Student: How can an antibody grip a site where exposed leucines lie among charged side chains and backbone groups that need polar partners? The target is a bacterial AlpA family phage regulatory protein: MRILSKRQVKELVLYSPQHIARLEKAGQFPKRVQLGPSRVGWVEDEALDWLQKRLEARDEPVRHS

The starting Fv is: VH: QVQLVQSGAEVKKPGSSVKVSCKASGYTFEVLHYEWVRQAPGQGLEWMGIIITLRDLTDYNQRFKGRVTITADESTSTAYMELSSLRSEDTAVYYCARILNDDDDYDYLWGQGTLVTVSS VL: DIVMTQTPLSLSVTPGQPASISCRSSQSLEAVPGMSVLHWYLQKPGQSPQLLIYEVSNRASGVPDRFSGSGSGTDFTLKISRVEAEDVGVYYCMQFLQFPRTFGQGTKLEIK

This is the structural model for those sequences.
Amino acid sequence: MRILSKRQVKELVLYSPQHIARLEKAGQFPKRVQLGPSRVGWVEDEALDWLQKRLEARDEPVRHS
Amino acid sequence: QVQLVQSGAEVKKPGSSVKVSCKASGYTFEVLHYEWVRQAPGQGLEWMGIIITLRDLTDYNQRFKGRVTITADESTSTAYMELSSLRSEDTAVYYCARILNDDDDYDYLWGQGTLVTVSS
Amino acid sequence: DIVMTQTPLSLSVTPGQPASISCRSSQSLEAVPGMSVLHWYLQKPGQSPQLLIYEVSNRASGVPDRFSGSGSGTDFTLKISRVEAEDVGVYYCMQFLQFPRTFGQGTKLEIK
Repeated sequence: MRILSKRQVKELVLYSPQHIARLEKAGQFPKRVQLGPSRVGWVEDEALDWLQKRLEARDEPVRHS
Repeated sequence: QVQLVQSGAEVKKPGSSVKVSCKASGYTFEVLHYEWVRQAPGQGLEWMGIIITLRDLTDYNQRFKGRVTITADESTSTAYMELSSLRSEDTAVYYCARILNDDDDYDYLWGQGTLVTVSS
Repeated sequence: DIVMTQTPLSLSVTPGQPASISCRSSQSLEAVPGMSVLHWYLQKPGQSPQLLIYEVSNRASGVPDRFSGSGSGTDFTLKISRVEAEDVGVYYCMQFLQFPRTFGQGTKLEIK
């Protein structure tokens, strides 16, 4: 199990930090892991699974211009 | 100080392929994604696709339907975009880009662009 | 795909005067309530695009405060309070809610 730092998650997920925080609070992003008193991280596979679902979700609804 | 440096301009014949490189340089965090966007002369921006390097996850604009392949070499911090079965309509400047994201800033870093000219 | 529509496609402005550019999306760009994923780019002549505004109203680093963004849902606006000669170029809106990322057609801003 690899843990991503906050900086790695921000670059991976492609949203602003404020947006990621709101998604996490709404249960729409993987929960952070407390690594120490002032250190947090995210499980790599959880973050990548989330991103993969976002990529795949574009295929569900038929979209017309 | 992070830069995206792209390979030089190319002239190609219809039906051939082109492979454009994009090297991330400077001291920075591990590069986790690259995106590609193109711009035909006098026209707007068109998103081509993305690679997420940790699992080599790719997604492509369906307009290119299997003609585009994006890869990355993590050991050299370099991404590649290959476009096959070239047509004159593929004449464009091709950009690579990535997001720089930290607590104080959000920015979208673009390469200098690579002109690909497709002519018979 | 989310279709992004910009108006006007061309804008000629006297220096010192305000300018306003509209961008509409074919569907809501709200990822969560109160946050829409809409960015604005400026491409100056002969240059790569540069990020101007992210997530509707946040200025990117180094962007003057005469640039402001607003809007929600499907309707968004970029405003320049006092246009300067350095502001010439093509302005693009882009949605980042889903893939593929899609851009408006662009708005060319010129000095009168």

Tutor: H: and L: mark the binder's heavy and light chains, unprefixed residues are the target's, and numbering is sequential along each chain. Every structure and binding outcome here is computed from a modelled interface, not measured.

Student: Suppose H:F29Y is introduced in CDR-H1, where the phenylalanine rests against Arg7. What happens to binding?

Tutor: It is predicted to improve. Tyrosine keeps the Arg7 contact, while H:His33 gains hydrogen bonds to Glu11 and L:Glu55 bonds to His19. A more polar ring may suit these charged surroundings. This mutant becomes the parent sequence.

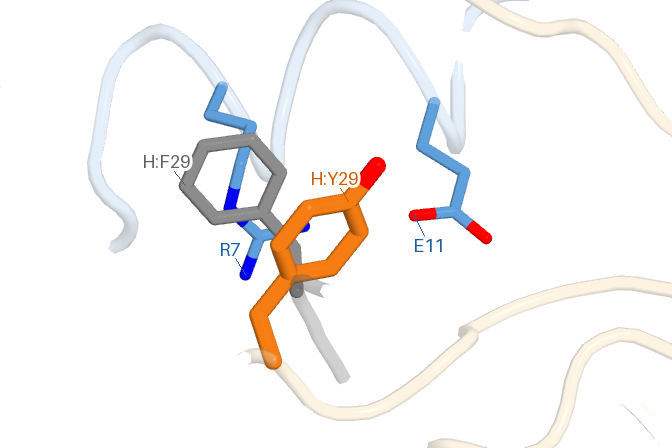
H:F29Y beside Arg7 and Glu11, with the old side chain gray, the new one orange and target residues blue. These views use one predicted model apiece and draw its polar contacts as dashes; only those that persist from model to model count as bonds in the text.

Student: H:Leu54 touches Leu4, Leu12 and Leu48. With H:L54K, would the binder hold on more firmly?

Tutor: No, less firmly in the model. Lysine retains only Leu48 and approaches Arg2, probably paying for both lost hydrophobic contact and charge repulsion.

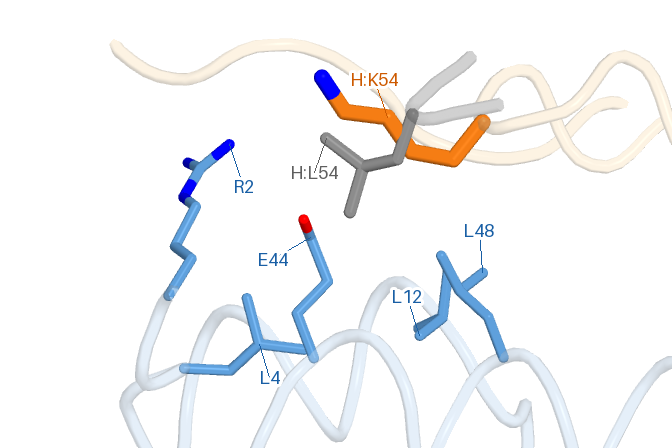
H:L54K with Arg2, Leu4, Leu12, Glu44 and Leu48.

Student: H:Asn101 lies against Lys10. Would H:N101M be a gain or a loss?

Tutor: A predicted loss. Methionine still meets Lys10, but light-chain packing against Arg54 and Arg58 lapses. A compact amide may fit this polar spot better.

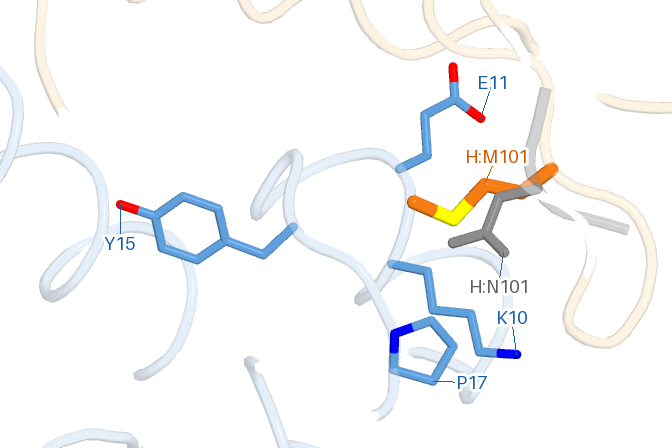
H:N101M with Lys10, Glu11, Tyr15 and Pro17.

Student: H:His33 hydrogen-bonds to Glu11 and touches Leu14. Say what H:H33T does to the interaction.

Tutor: It loosens the modelled interaction. Threonine keeps only the bond from its own backbone to Glu11, and is probably too short to replace the ring's contacts.

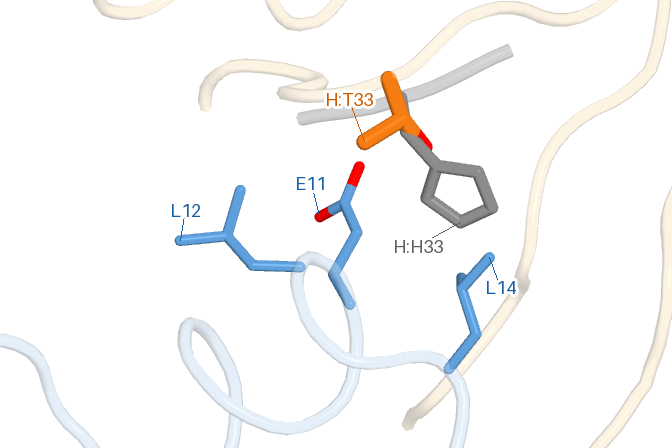
H:H33T with Glu11, Leu12 and Leu14.

Student: H:Asp104 only grazes Lys10 and Pro17. Suppose the swap is H:D104A; what happens?

Tutor: Binding is expected to weaken. Alanine makes no lasting contact, and H:Asn101 trades Lys10 for Arg7 and Glu11. The aspartate may help position CDR-H3 or offset the charge of Lys10.

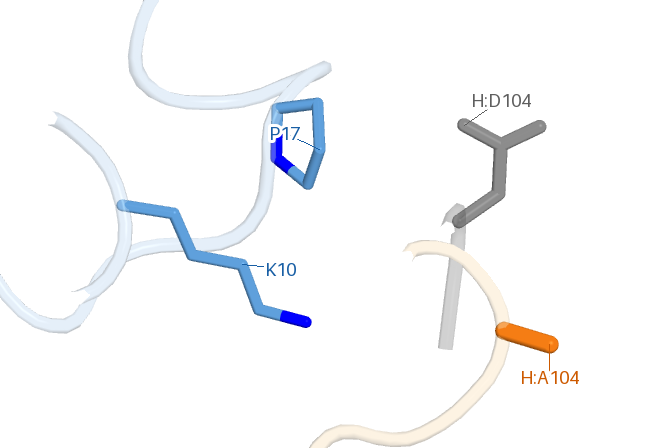
H:D104A with Lys10 and Pro17.

Student: H:Tyr29 leans on Arg7. Would H:Y29E give a firmer hold?

Tutor: No, a weaker one is predicted. Glutamate forms a salt bridge with Arg7, but H:Leu32 and H:Leu54 both lose Leu12. The charge pair apparently cannot make up for the ring and that hydrophobic packing.

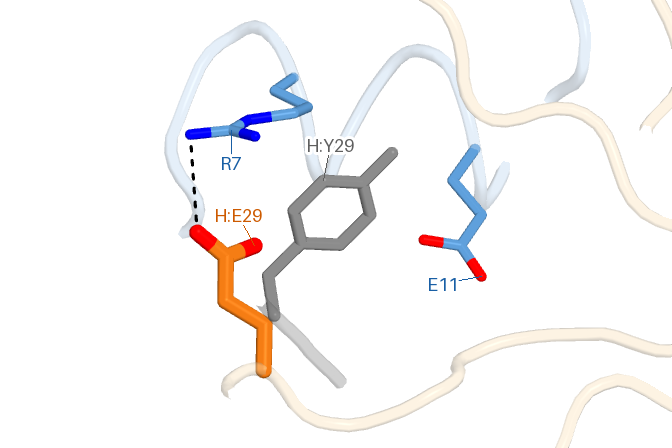
H:Y29E with Arg7 and Glu11.

Student: In CDR-L1, L:Ala31 just brushes His19 and Gln28. Is L:A31D a gain or a loss?

Tutor: A computed gain. Aspartate settles against His19, hydrogen-bonds to it and forms a salt bridge with Arg54. These links seem to outweigh the bonds lost between L:Glu55 and His19 and between H:His33 and the Glu11 side chain. The swap joins the parent sequence.

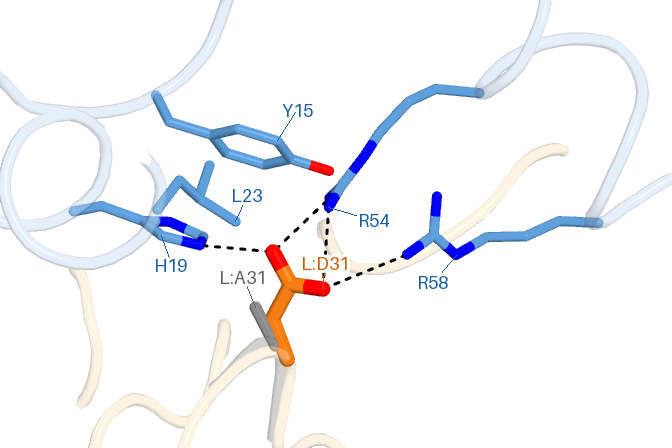
L:A31D with Tyr15, His19, Leu23, Arg54 and Arg58.

Student: L:Phe96 covers Leu14 and Tyr15. Say what L:F96H does.

Tutor: Nothing notable; the predicted interaction holds. Histidine keeps both contacts and bonds to the Leu14 backbone, perhaps just repaying the cost of burying a polar ring. Phenylalanine stays.

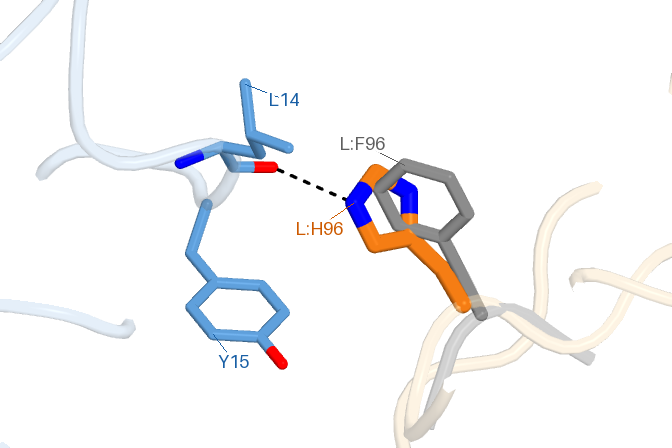
L:F96H with Leu14 and Tyr15.

Student: H:Asp103 scarcely reaches Lys10 and Pro17. Suppose H:D103E is introduced; how does binding respond?

Tutor: Little change is expected. The new hydrogen bond to Lys10 uses the residue's backbone, so the longer side chain probably adds little. Aspartate remains.

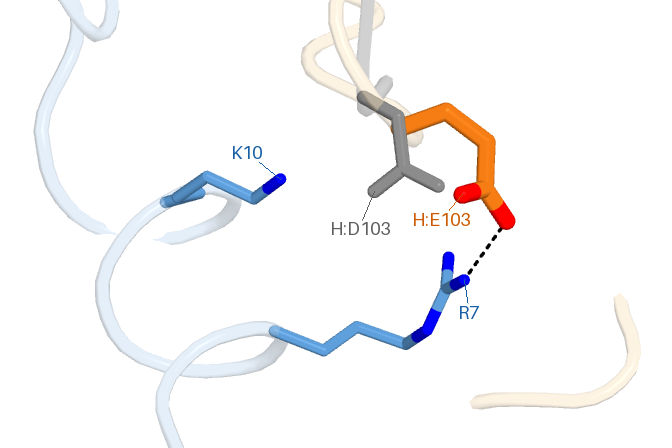
H:D103E with Arg7 and Lys10.

Student: In CDR-L3, L:Arg101 has only a glancing contact with Leu14. Would the L:R101P mutant hold on more firmly?

Tutor: Yes, more firmly, by prediction. Proline has no steady target contact, but L:Phe99 now reaches Leu14 and L:Glu55 regains His19. The benefit looks indirect, perhaps from stiffening the loop or removing a charge near Leu14. The parent sequence takes this swap.

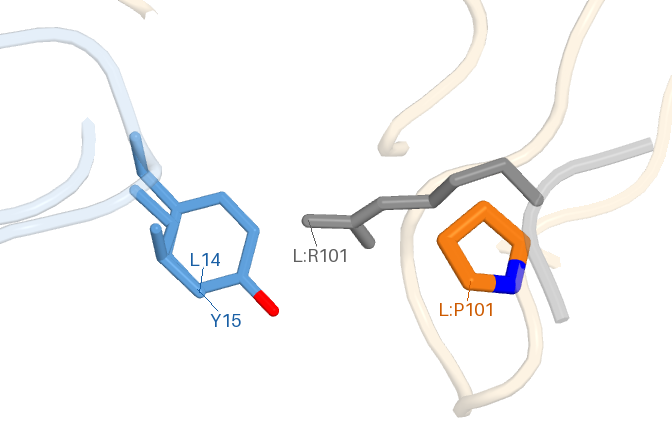
L:R101P with Leu14 and Tyr15.

Student: H:Asp59 sits against Leu55. Would H:D59T be a gain or a loss?

Tutor: Neither one, in the model. Threonine makes the same contact, which suggests the charge is dispensable. The parent sequence is unchanged.

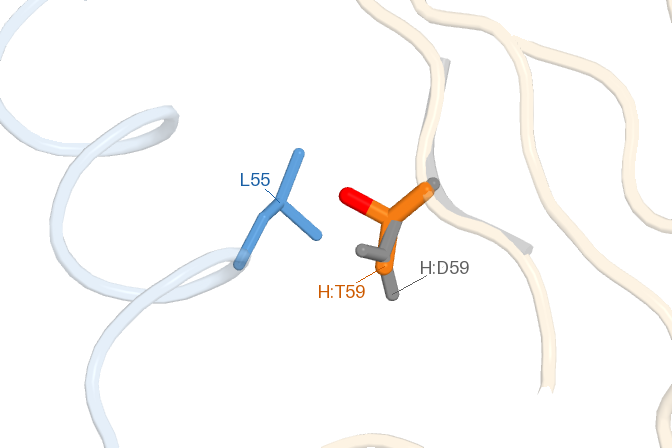
H:D59T with Leu55.

Student: L:Gln27 skims Glu60 and Pro61. Tell me what L:Q27K does to the interaction.

Tutor: It leaves predicted binding about the same. Lysine forms a salt bridge with the target's Asp59, but water probably screens such a peripheral pair. Glutamine is kept.

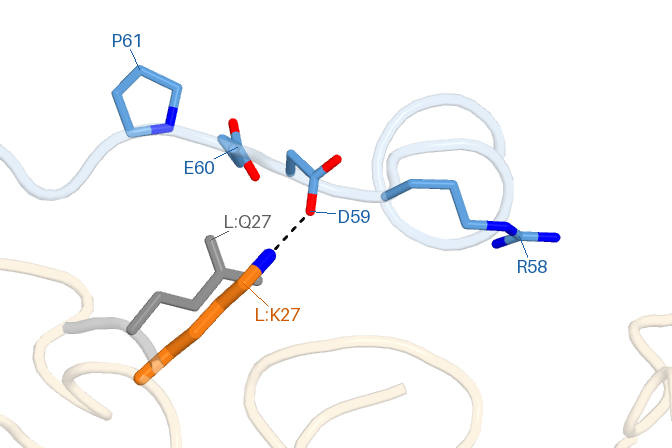
L:Q27K with the target's Arg58, Asp59, Glu60 and Pro61.

Student: H:His33 now bonds only to the Glu11 backbone. Suppose the swap is H:H33Y; what follows?

Tutor: Modelled binding weakens. Tyrosine touches Leu14 but drops that bond, while H:Arg98 loses its salt bridge to Glu11, H:Tyr29 leaves Arg7 and H:Ile50 leaves Leu14. Taken with the threonine mutant, this suggests histidine's size and bonding geometry both matter.

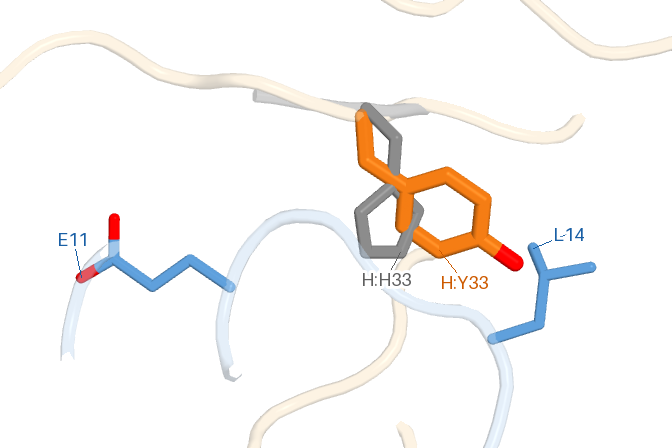
H:H33Y with Glu11 and Leu14.

Student: L:Ser28 has no stable partner on the target. Would L:S28T make the hold firmer?

Tutor: No, it is computed to be about as firm as before. Threonine finds no partner either, so its extra methyl presumably goes unused. Serine stays.

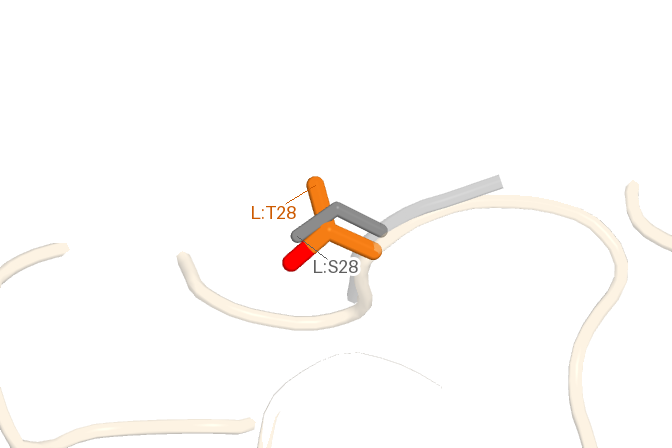
L:S28T, with no target residue near enough to draw.

Student: In CDR-L2, L:Glu55 hydrogen-bonds to His19 and to both the side chain and backbone of Ser16. Is L:E55K a gain or a loss?

Tutor: A large predicted loss. Lysine makes no sustained contact, and the binder shifts on the target. Its ammonium group cannot accept hydrogen bonds as the carboxylate does, which likely removes an anchor.

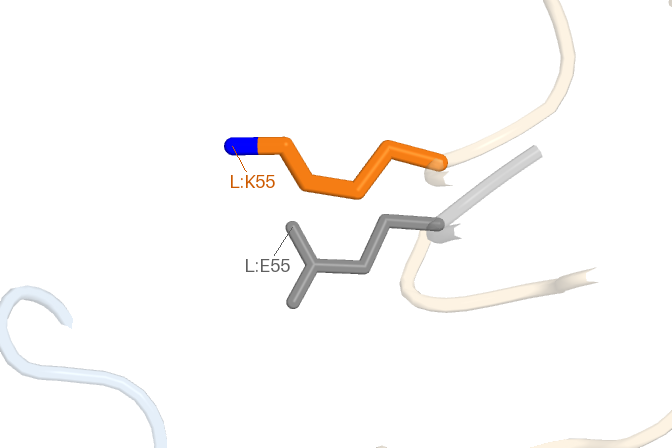
L:E55K, with the old binder overlaid on the new pose and no target residue drawn.

Student: L:Met35 lies along Gln18, His19 and Arg22. Say what L:M35Y does.

Tutor: The modelled interaction holds. Tyrosine touches only Arg22, and neighbouring hydrogen bonds to Arg22 and His19 disappear, though L:Val37 reaches His19 and may partly compensate. Methionine remains.

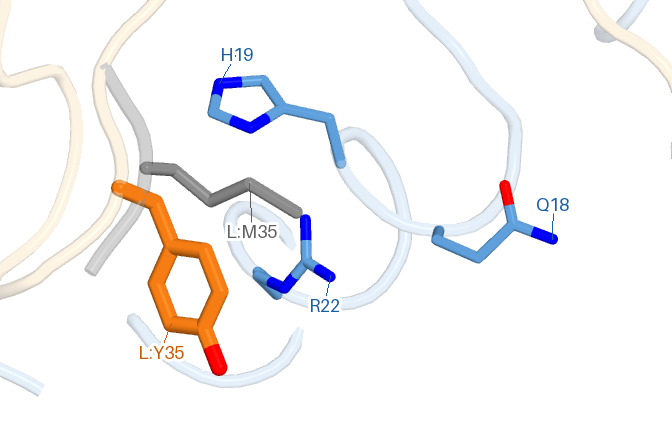
L:M35Y with Gln18, His19 and Arg22.

Student: H:Asp103 is still at the fringe of Lys10 and Pro17. Suppose H:D103S is introduced; what happens to binding?

Tutor: Hardly any change is predicted. Serine, like glutamate, bonds to Lys10 through its backbone, while other heavy-chain contacts come and go. The side chain seems to matter little, and the swap is not kept.

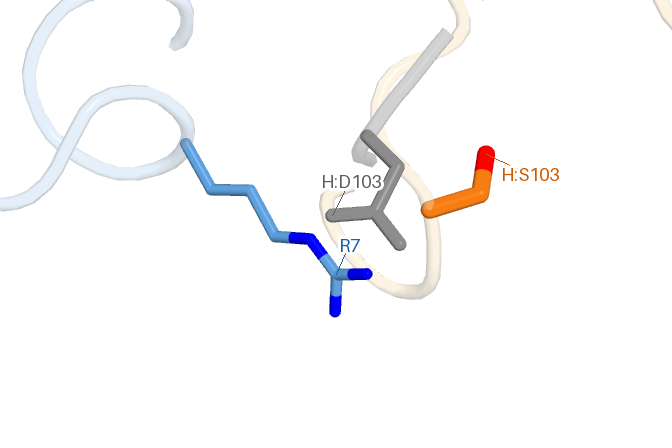
H:D103S with Arg7, the old binder overlaid on the new pose.

Student: Which design ranks highest overall?

Tutor: The one carrying H:F29Y/L:A31D/L:R101P. Its predicted binding is far better than the start's, with moderate confidence in the modelled interface. Its sequence is: VH: QVQLVQSGAEVKKPGSSVKVSCKASGYTYEVLHYEWVRQAPGQGLEWMGIIITLRDLTDYNQRFKGRVTITADESTSTAYMELSSLRSEDTAVYYCARILNDDDDYDYLWGQGTLVTVSS VL: DIVMTQTPLSLSVTPGQPASISCRSSQSLEDVPGMSVLHWYLQKPGQSPQLLIYEVSNRASGVPDRFSGSGSGTDFTLKISRVEAEDVGVYYCMQFLQFPPTFGQGTKLEIK

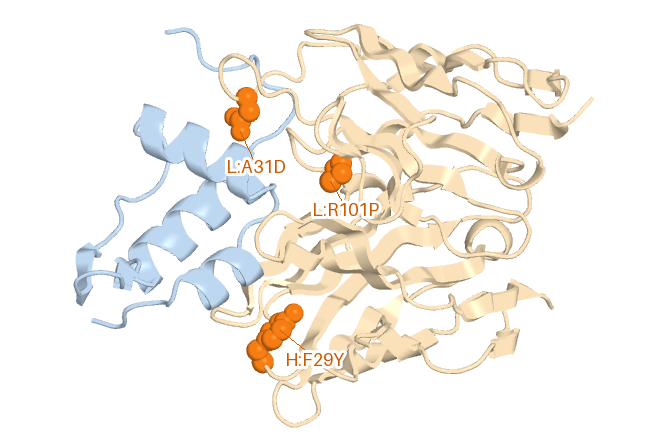
The whole final complex, with the target pale blue, the binder pale orange and side chains that differ from the start as orange spheres.

Student: So what does this target want from a binder?

Tutor: The predictions favor carboxylates with several partners: L:Glu55 at Ser16 and His19, and L:Asp31 between His19 and Arg54. They favor hydrophobic cover for the leucines, with H:Leu54 on Leu12 and Leu48 and a ring at L:96 over Leu14 and Tyr15. Around Arg7, Lys10 and Glu11, they prefer aromatic H:Tyr29 and the hydrogen-bonding H:His33 and H:Asn101. L:Pro101 and H:Asp104 appear to help indirectly, while H:59, H:103, L:27, L:28 and L:35 tolerate the swaps tried.

They argue against lysine in the leucine patch or facing Ser16, and against trading a well-seated ring for a lone salt bridge. A new contact is best judged together with what its neighbours lose.